# Side-chain changes in a helical minibinder against FtsE

The site on FtsE, a bacterial ATP-binding protein involved in cell division, mixes aliphatic and aromatic side chains with charged ones across helices, strands and loops. A binder has to cover the nonpolar surface without crowding it, and without burying charges that have no partner. All structures and binding effects described here are model predictions, and experiments could show otherwise.

Target sequence: MDNLPVLVLKSISKKYQHANEEIEVFKKIDLEVYPGDLIAIVGPSGVGKTTLLNLMGTLDQPTNGEVYFLGKKIDYKQEEHILETRKRIGFVFQLHHLLPEFTVLENVILPGLIANLTIEECMQRAEVLLQKLRIFHRKHHKPSSLSGGERQRAAIARALFLNPVLVLADEPTGNLDPASAEEVIDAFLTLNQDFNTAVVMVTHNWDLAKRMKKIFLLKNGFLVKWEKETLK

Starting binder, 74 residues: RNKEFKELIDKLEKLEKEFKEIGDKENELIVMFFKMDLEYYYLENKDNGEVNEKLFKMAQRIVKKIEEILEEKR

The predicted pose of the binder on its target:
């Protein structure tokens, strides 16, 4: 049980240039994510929540600062390093990303087939995941015949398939009715509890954020830890 | 083969950028995610001359479908 972080953001800034103006998204972001962490990052629309999550997942690179994954500094010029890092990270987005031509089962096992697991291994692992996420009865359906909550649970199953050390979620319940949102939240709690996977979720929804173990506010280009007992 | 597989990945990268430029976030994410899956396969198998033919044909069909979707949106 090393208490080593899975991910470290060290003095992260992010800017882009627009018509002789600098648009500053982050001034200085510091964050450490440990195995088993269950983190919510809260902020209003447009504050940079998606940009931050993309930096954490190596889908974008910082202007300044450093990102460390499993103790190793990310080298954005080394494509192989980025790809190896990303395979250890599961992604869940508000908009679904399931391949519409594939059934739920086919979508969920695709990462395993790509990693050269046998069909038998893929099917065994998929059945466990689909049962835990309560979507096994839909395994042969295509995404078009699923509810939004069912699509999100299938996306979570796919994100978990290679047993990532970190899952990043961008407004994962933003398009869902309350009952479906609760099921998706329960899926993340189960993931964190059963697999000790670190979960970082960005959201504007305080009811969701309060279900997490650690809460941070993203405000004015900074990340500030929120303390439940003293929040005003 | 690996060269043809890499060409599919390059096509997906271009498609991702094009969907981003027209503001189609849903298809941008679908393309990005599929590209990441294929990049991982390529990384694991780039030194091996053998390509999974079923996976390659599947990838070709998906890329062609995505190109058709982009054309309809232009």
């Amino acid at each position: 049980m090393d208490n080593l972080p899975v991910l470290v953001l060290k003095s992260i800034s992010k800017k882009y240039q627009h018509a002789n103006e600098e648009i500053e998204v982050f001034k200085k972001i510091d964050l450490e994510v440990y195995p088993g962490d269950l983190i919510a990052i809260v902020g209003p629309s447009g504050v940079g929540k998606t940009t931050l999550l993309n930096l954490m997942g190596t889908l974008d690179q910082p202007t300044n600062g450093e990102v460390y994954f499993l103790g190793k500094k990310i080298d954005y010029k080394q494509e192989e390093h980025i790809l190896e890092t990303r395979k250890r990270i599961g992604f869940v987005f508000q908009l679904h990303h399931l391949l519409p031509e594939f059934t739920v089962l086919e979508n969920v096992i695709l990462p395993g087939l790509i990693a050269n697991l046998t069909i038998e291994e893929c099917m065994q692992r998929a059945e466990v995941l689909l049962q835990k996420l309560r979507i096994f009865h839909r395994k042969h359906h295509k995404p078009s015949s699923l509810s939004g909550g069912e699509r999100q649970r299938a996306a979570i199953a796919r994100a978990l398939f290679l047993n990532p050390v970190l899952v990043l979620a961008d407004e994962p319940t933003g398009n869902l009715d309350p009952a479906s949102a609760e099921e998706v939240i329960d899926a993340f709690l189960t993931l964190n509890q059963d697999f000790n996977t670190a979960v970082v979720m960005v959201t504007h929804n305080w009811d969701l954020a309060k279900r997490m173990k650690k809460i941070f506010l993203l405000k004015n280009g900074f990340l500030v830890k929120w303390e439940k007992e003293t929040l005003k | 083969r690996n060269k043809e597989f890499k060409e599919l990945i390059d096509k997906l990268e271009k498609l991702e950028k094009e969907f981003k430029e027209i503001g189609d976030k849903e298809n941008e994410l679908i393309v990005m995610f599929f590209k990441m899956d294929l990049e991982y396969y390529y990384l694991e198998n780039k030194d091996n001359g053998e390509v999974n033919e079923k996976l390659f044909k599947m990838a070709q069909r998906i890329v062609k479908k995505i190109e058709e979707i982009l054309e309809e949106k232009r």

The binder faces the target with its second and third helices. Each mutant is made from, and compared with, the best design so far, called the template.

## Y41L

Predicted binding affinity following Y41L turns out lower. In the template, Y41 on binder helix 2 rests against target I114. The mutant has no reliably modelled bound arrangement, so the contacts of L41 are unknown. Leucine is nonpolar but lacks the reach and flat face of tyrosine, which suggests that the ring covers this surface better. Y41 is retained.

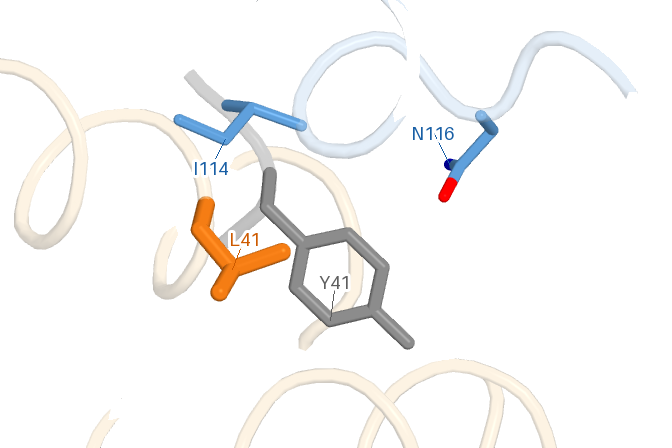
Binder change Y41L beside target I114 and N116, with the old side chain in gray, the new one in orange and target residues in blue. Here and below, any dashes link polar atoms that lie close in one sampled model; the text counts only contacts that most of the models share.

## I62A

For I62A, predicted binding goes up sharply. I62 on binder helix 3 touches target loop residues L99 and F102, whereas alanine touches only F102. Elsewhere, binder F33 gains target L59, binder K54 reaches target I119, and binder N45 forms a hydrogen bond to target N116. Binder K25, L29 and L43 lose their contacts with target L95, F93 and L83, respectively.

A plausible reading is that the branched isoleucine crowds the loop, and that a methyl group lets the whole binder settle differently. I62A enters the template.

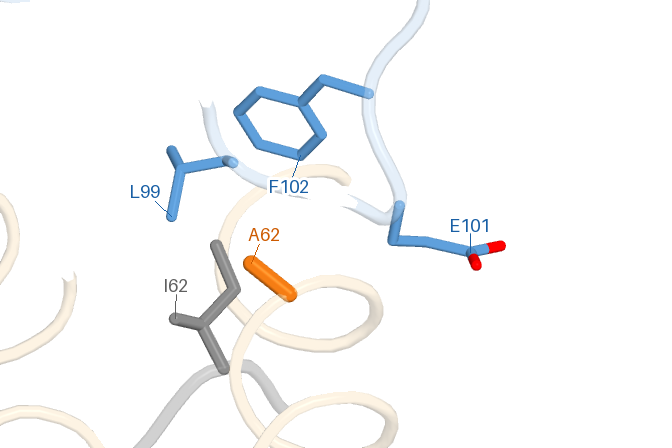
Binder change I62A with target L99, E101 and F102.

## I69V

Taken on its own, I69V appears roughly binding-neutral in the model. I69 on binder helix 3 lies against target P100, while the shorter valine makes no consistent contact with the target. That contact therefore seems to contribute little. The template keeps I69.

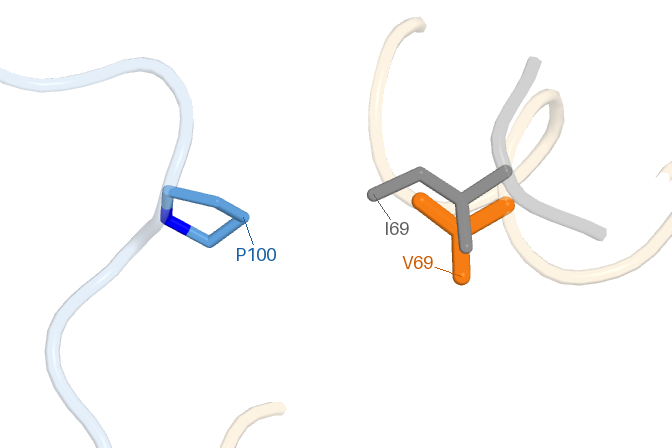
Binder change I69V with target P100.

## R61H

Computed affinity following R61H turns out much lower. R61 on binder helix 3 donates a hydrogen bond to the backbone of target E101, lies along target F102 and forms a salt bridge with target E106. With histidine, the binder cannot be placed with confidence.

Histidine is shorter and mostly uncharged at neutral pH, so it probably cannot supply the reach and positive charge that arginine brings to this acidic patch. R61 stays.

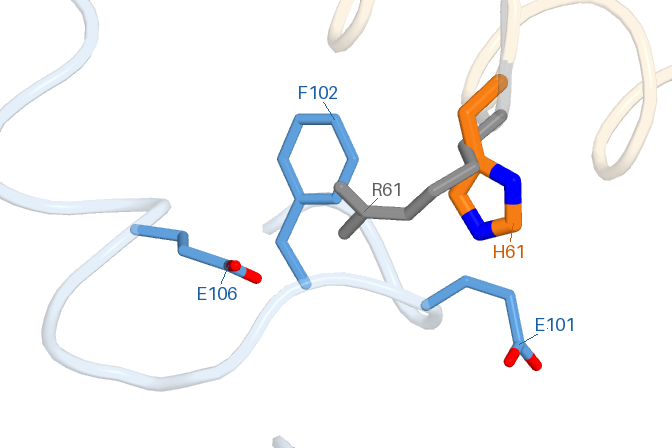
Binder change R61H with target E101, F102 and E106.

## F33L and L55V

With F33L and L55V together, predicted binding goes down. F33 on binder helix 2 spans target L59, F93 and H97, and leucine keeps F93 and H97 but loses L59. On helix 3, replacing L55 with valine moves the contact from target I114 to L113. Binder D37 also loses target I114, while binder L29 regains target F93.

Both changes shrink a nonpolar side chain, so thinner packing is a likely cause, although their separate shares are unknown. Neither is carried forward.

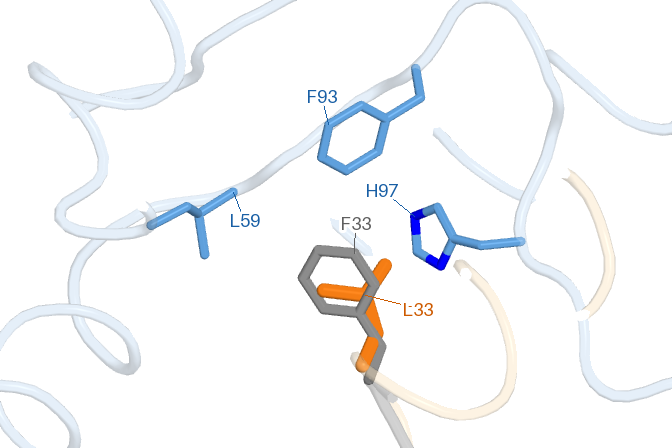
Binder change F33L with target L59, F93 and H97.

## E26I and I69Y

Taken as a pair, E26I and I69Y appear to disfavor predicted binding strongly. E26 on binder helix 2 only grazes target H96, and isoleucine instead sits against target L95. Tyrosine at binder position 69 gives up target P100 and finds no stable partner. Binder I30 picks up P100, and binder E44 is no longer close to the like charge of target E84.

Several of these shifts look favorable, so the contacts do not explain the large loss, and neither change can be singled out. The template is unaltered.

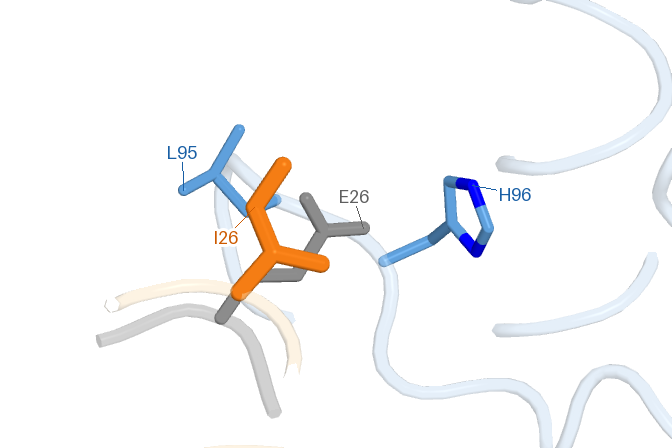
Binder change E26I with target L95 and H96.

## R61H and A62L

Modelled affinity following R61H and A62L turns out far lower. In the template, binder R61 engages target E101, F102 and E106, and the adjacent A62 meets F102. The mutant yields no dependable bound structure for comparison.

R61H already causes a large loss alone, and leucine at position 62 does not rescue it. Leucine may bring back the crowding proposed for isoleucine, but this pair cannot establish that. Both changes are dropped.

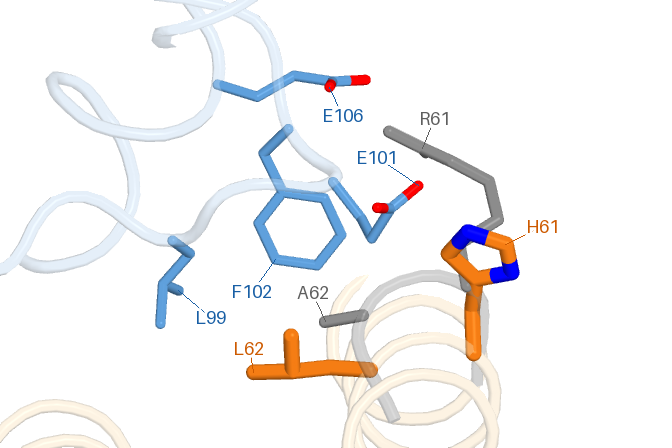
Binder changes R61H and A62L with target L99, E101, F102 and E106.

## I66L

In the case of I66L, predicted binding goes up. This position on binder helix 3 makes only glancing contact with target L99, whichever side chain it carries. The differences arise on helix 2, where binder L29 gains target F93 and binder I30 gains target P100.

Leucine has the same volume as isoleucine, but branches farther from the backbone and generally suits helices better. The benefit may therefore be indirect, through the way the binder helices fit together. I66L joins I62A in the template.

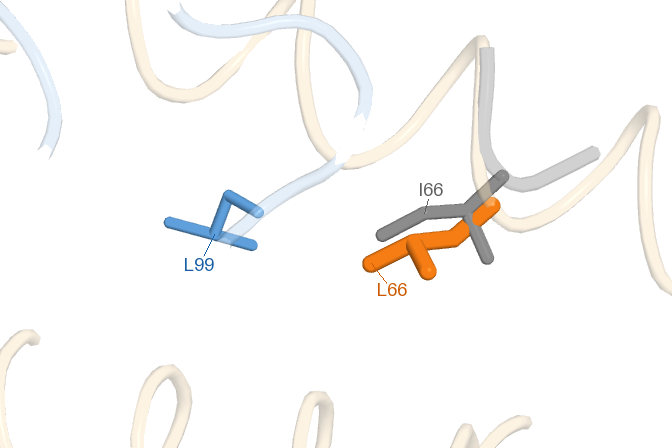
Binder change I66L with target L99.

## L55N

By itself, L55N appears to disfavor binding strongly in the prediction. Binder L55 lies against target I114, while asparagine contacts target L113 and forms a hydrogen bond to its backbone. Binder F33 and Y40 lose target L59 and L83, respectively, and the hydrogen bond from binder N45 to target N116 disappears. In exchange, binder E39 meets target L83, and binder L43 and K46 engage target E80, the lysine through a salt bridge.

The new interactions apparently do not repay the cost of placing an amide against an aliphatic surface. L55 is retained.

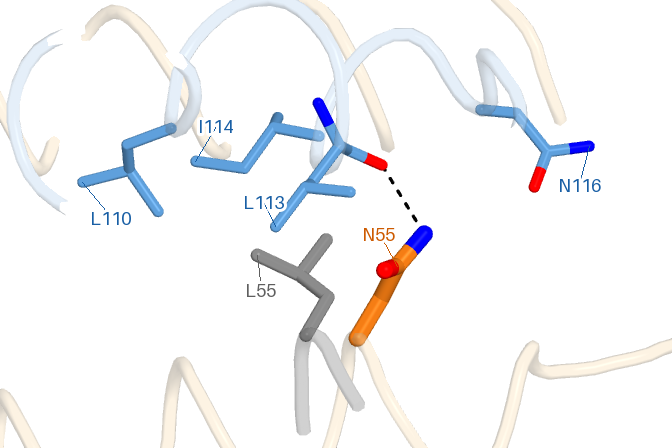
Binder change L55N with target L110, L113, I114 and N116.

## D37L

Predicted affinity following D37L turns out much lower. D37 on binder helix 2 forms a salt bridge with target K87 and touches target I114. Leucine keeps I114 and adds target L110, but cannot pair with the lysine. Binder F33 also trades target L59 and F91 for R158, and binder L29 loses target F93.

The likely penalty is the loss of a counter-charge for K87, together with disturbed packing along helix 2. Extra nonpolar contact at position 37 does not make up for it, and D37 stays.

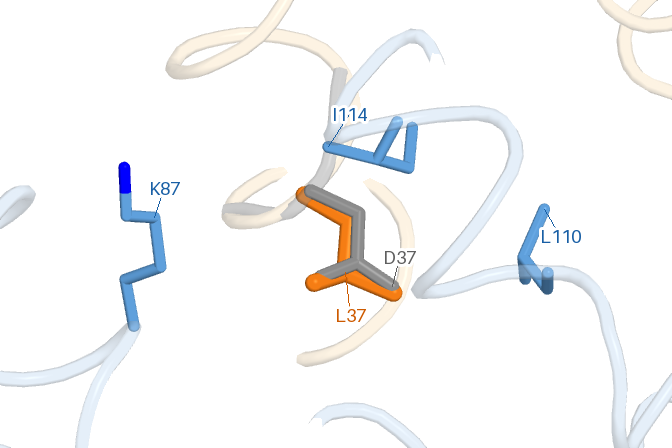
Binder change D37L with target K87, L110 and I114.

## E44K and K54I

For E44K combined with K54I, computed binding goes up. E44 on binder helix 2 sits near the negative charge of target E84, whereas lysine forms salt bridges with target E80 and E84. On helix 3, isoleucine at position 54 preserves the contact with target I119 using a wholly nonpolar side chain. Binder V51 gains target L113, and binder N45 loses its hydrogen bond to target N116.

Turning repulsion into attraction could account for the gain, as could a better hydrophobic match at I119, and no mutant separates them. Both changes enter the template.

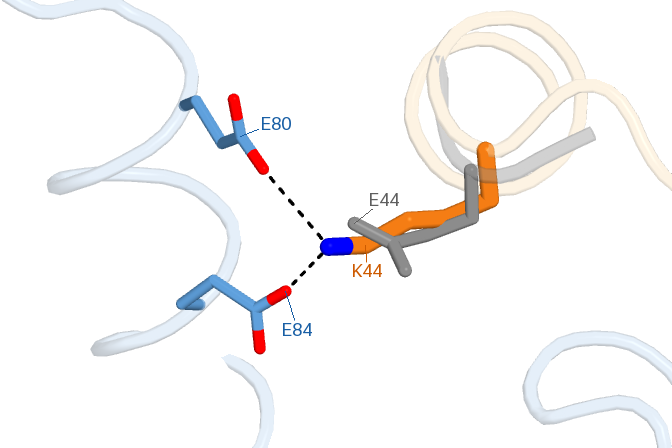
Binder change E44K with target E80 and E84.

## I30Y

Taken on its own, I30Y appears to disfavor modelled binding. I30 on binder helix 2 fits against target loop residues H97, L99 and P100. Tyrosine keeps these, adds target L98 and forms a hydrogen bond to the L98 backbone.

The contacts alone do not account for the decline. The larger ring may strain the fit, or its hydroxyl may give up better interactions with water. The template keeps I30.

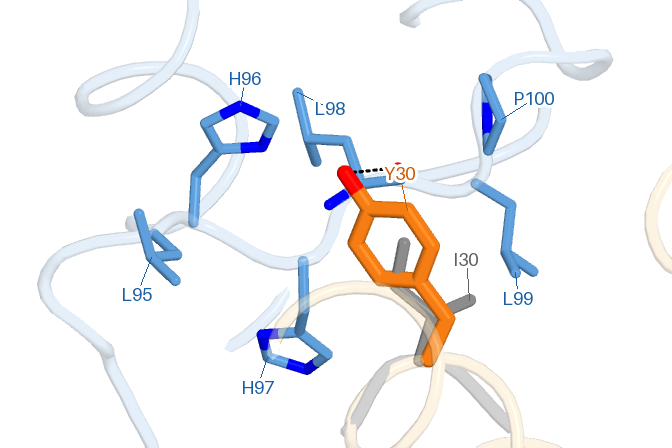
Binder change I30Y with the target loop from L95 to P100.

## K65L

Expected affinity following K65L turns out lower. K65 on binder helix 3 lies against target E101. Leucine maintains that contact and extends to target P100, while binder I69 loses P100.

Because I69V gives up P100 at little cost, the more likely cause is the removal of a positive charge beside E101, even though no salt bridge is modelled for K65. The lysine is retained.

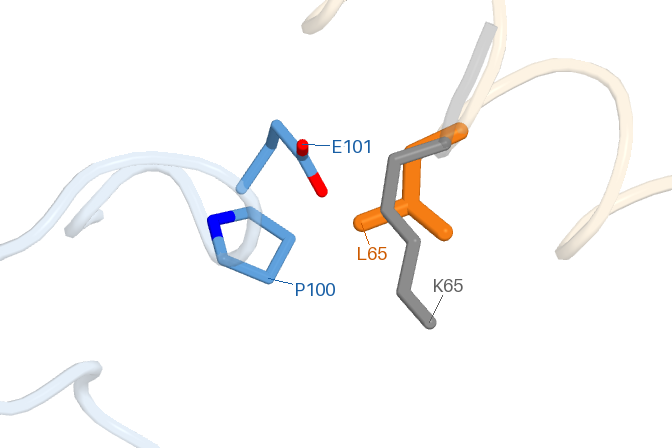
Binder change K65L with target P100 and E101.

## L55W and A62T

With L55W and A62T, predicted binding goes down steeply. Binder L55 covers target L113 and I114, and tryptophan shifts to L110 and I114. Threonine at binder position 62 meets target L99 in place of F102. Binder I30, F34 and V51 lose target L99, L110 and L113, respectively.

Both changes add bulk and may push neighboring side chains off the target. Threonine also branches next to the backbone, as the original isoleucine does, but the loss cannot be assigned to either change. Neither is kept.

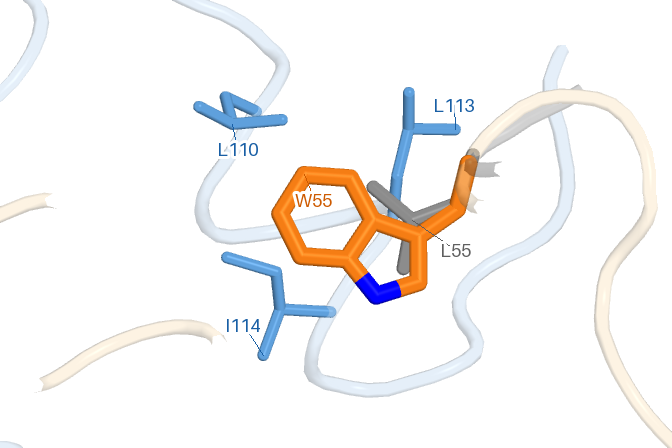
Binder change L55W with target L110, L113 and I114.

## A62G

On its own, A62G appears to leave predicted binding about the same. The methyl group of binder A62 rests on target F102, while glycine only brushes E101 and F102. Binder F34 now reaches F102, binder D37 gains a salt bridge with target R158, and binder N45 regains its hydrogen bond to target N116. Binder V51 loses target L113.

These shifts may offset each other, and the result suggests that small size matters more here than the methyl contact. The template keeps A62.

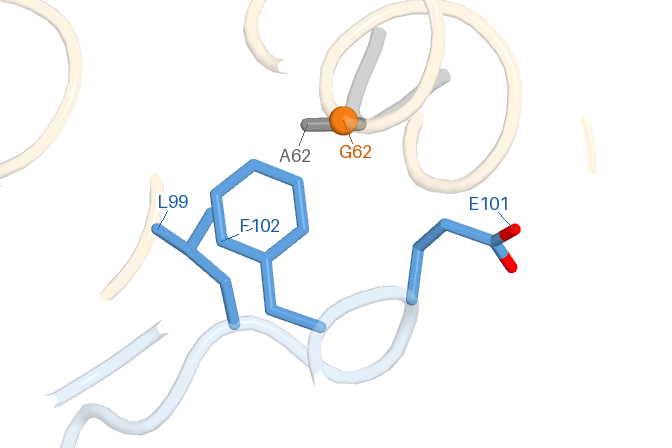
Binder change A62G with target L99, E101 and F102.

## The design with E44K, K54I, I62A and I66L

The best design of the series carries E44K, K54I, I62A and I66L. It is predicted to bind far better than the starting binder, and its interface is modelled with confidence.

Final sequence: RNKEFKELIDKLEKLEKEFKEIGDKENELIVMFFKMDLEYYYLKNKDNGEVNEILFKMAQRAVKKLEEILEEKR

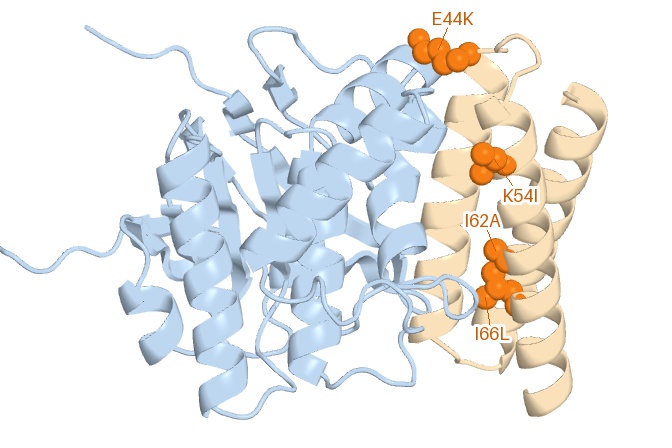
The whole final complex, with the target in pale blue, the binder in pale orange and the side chains that differ from the start as orange spheres.

## What the predictions favor at this site

The predictions favor a nonpolar binder face with side chains of well-matched size. On helix 2, binder I30 meets the target loop from H97 to P100, and binder F33 covers target L59, F91 and F93. Binder Y41 and L55 converge on target I114. Isoleucine is preferred to tyrosine at 30, tyrosine to leucine at 41, and leucine strongly to asparagine at 55. The evidence against shrinking F33 or resizing L55 comes only from paired changes. Binder L29, F34, M36, Y40 and M58 add packing but are not varied.

Position 62, opposite target L99 and F102, does best with a small residue, alanine or glycine. Leucine is favored over isoleucine at 66 despite little direct contact, and position 69 tolerates valine.

Around this face, the predictions favor complementary charges: aspartate at binder position 37 for target K87, and arginine at 61 and lysine at 65 near the acidic patch of target E101 and E106. Lysine at 44, facing target E80 and E84, is favored in combination with isoleucine at 54, facing target I119.

The features to avoid are bulk at position 62, a polar amide at 55 and loss of the charged side chains at 37 and 61. An added contact or hydrogen bond is not enough to justify a change, since I30Y, L55N and D37L each make new ones and each lowers predicted binding.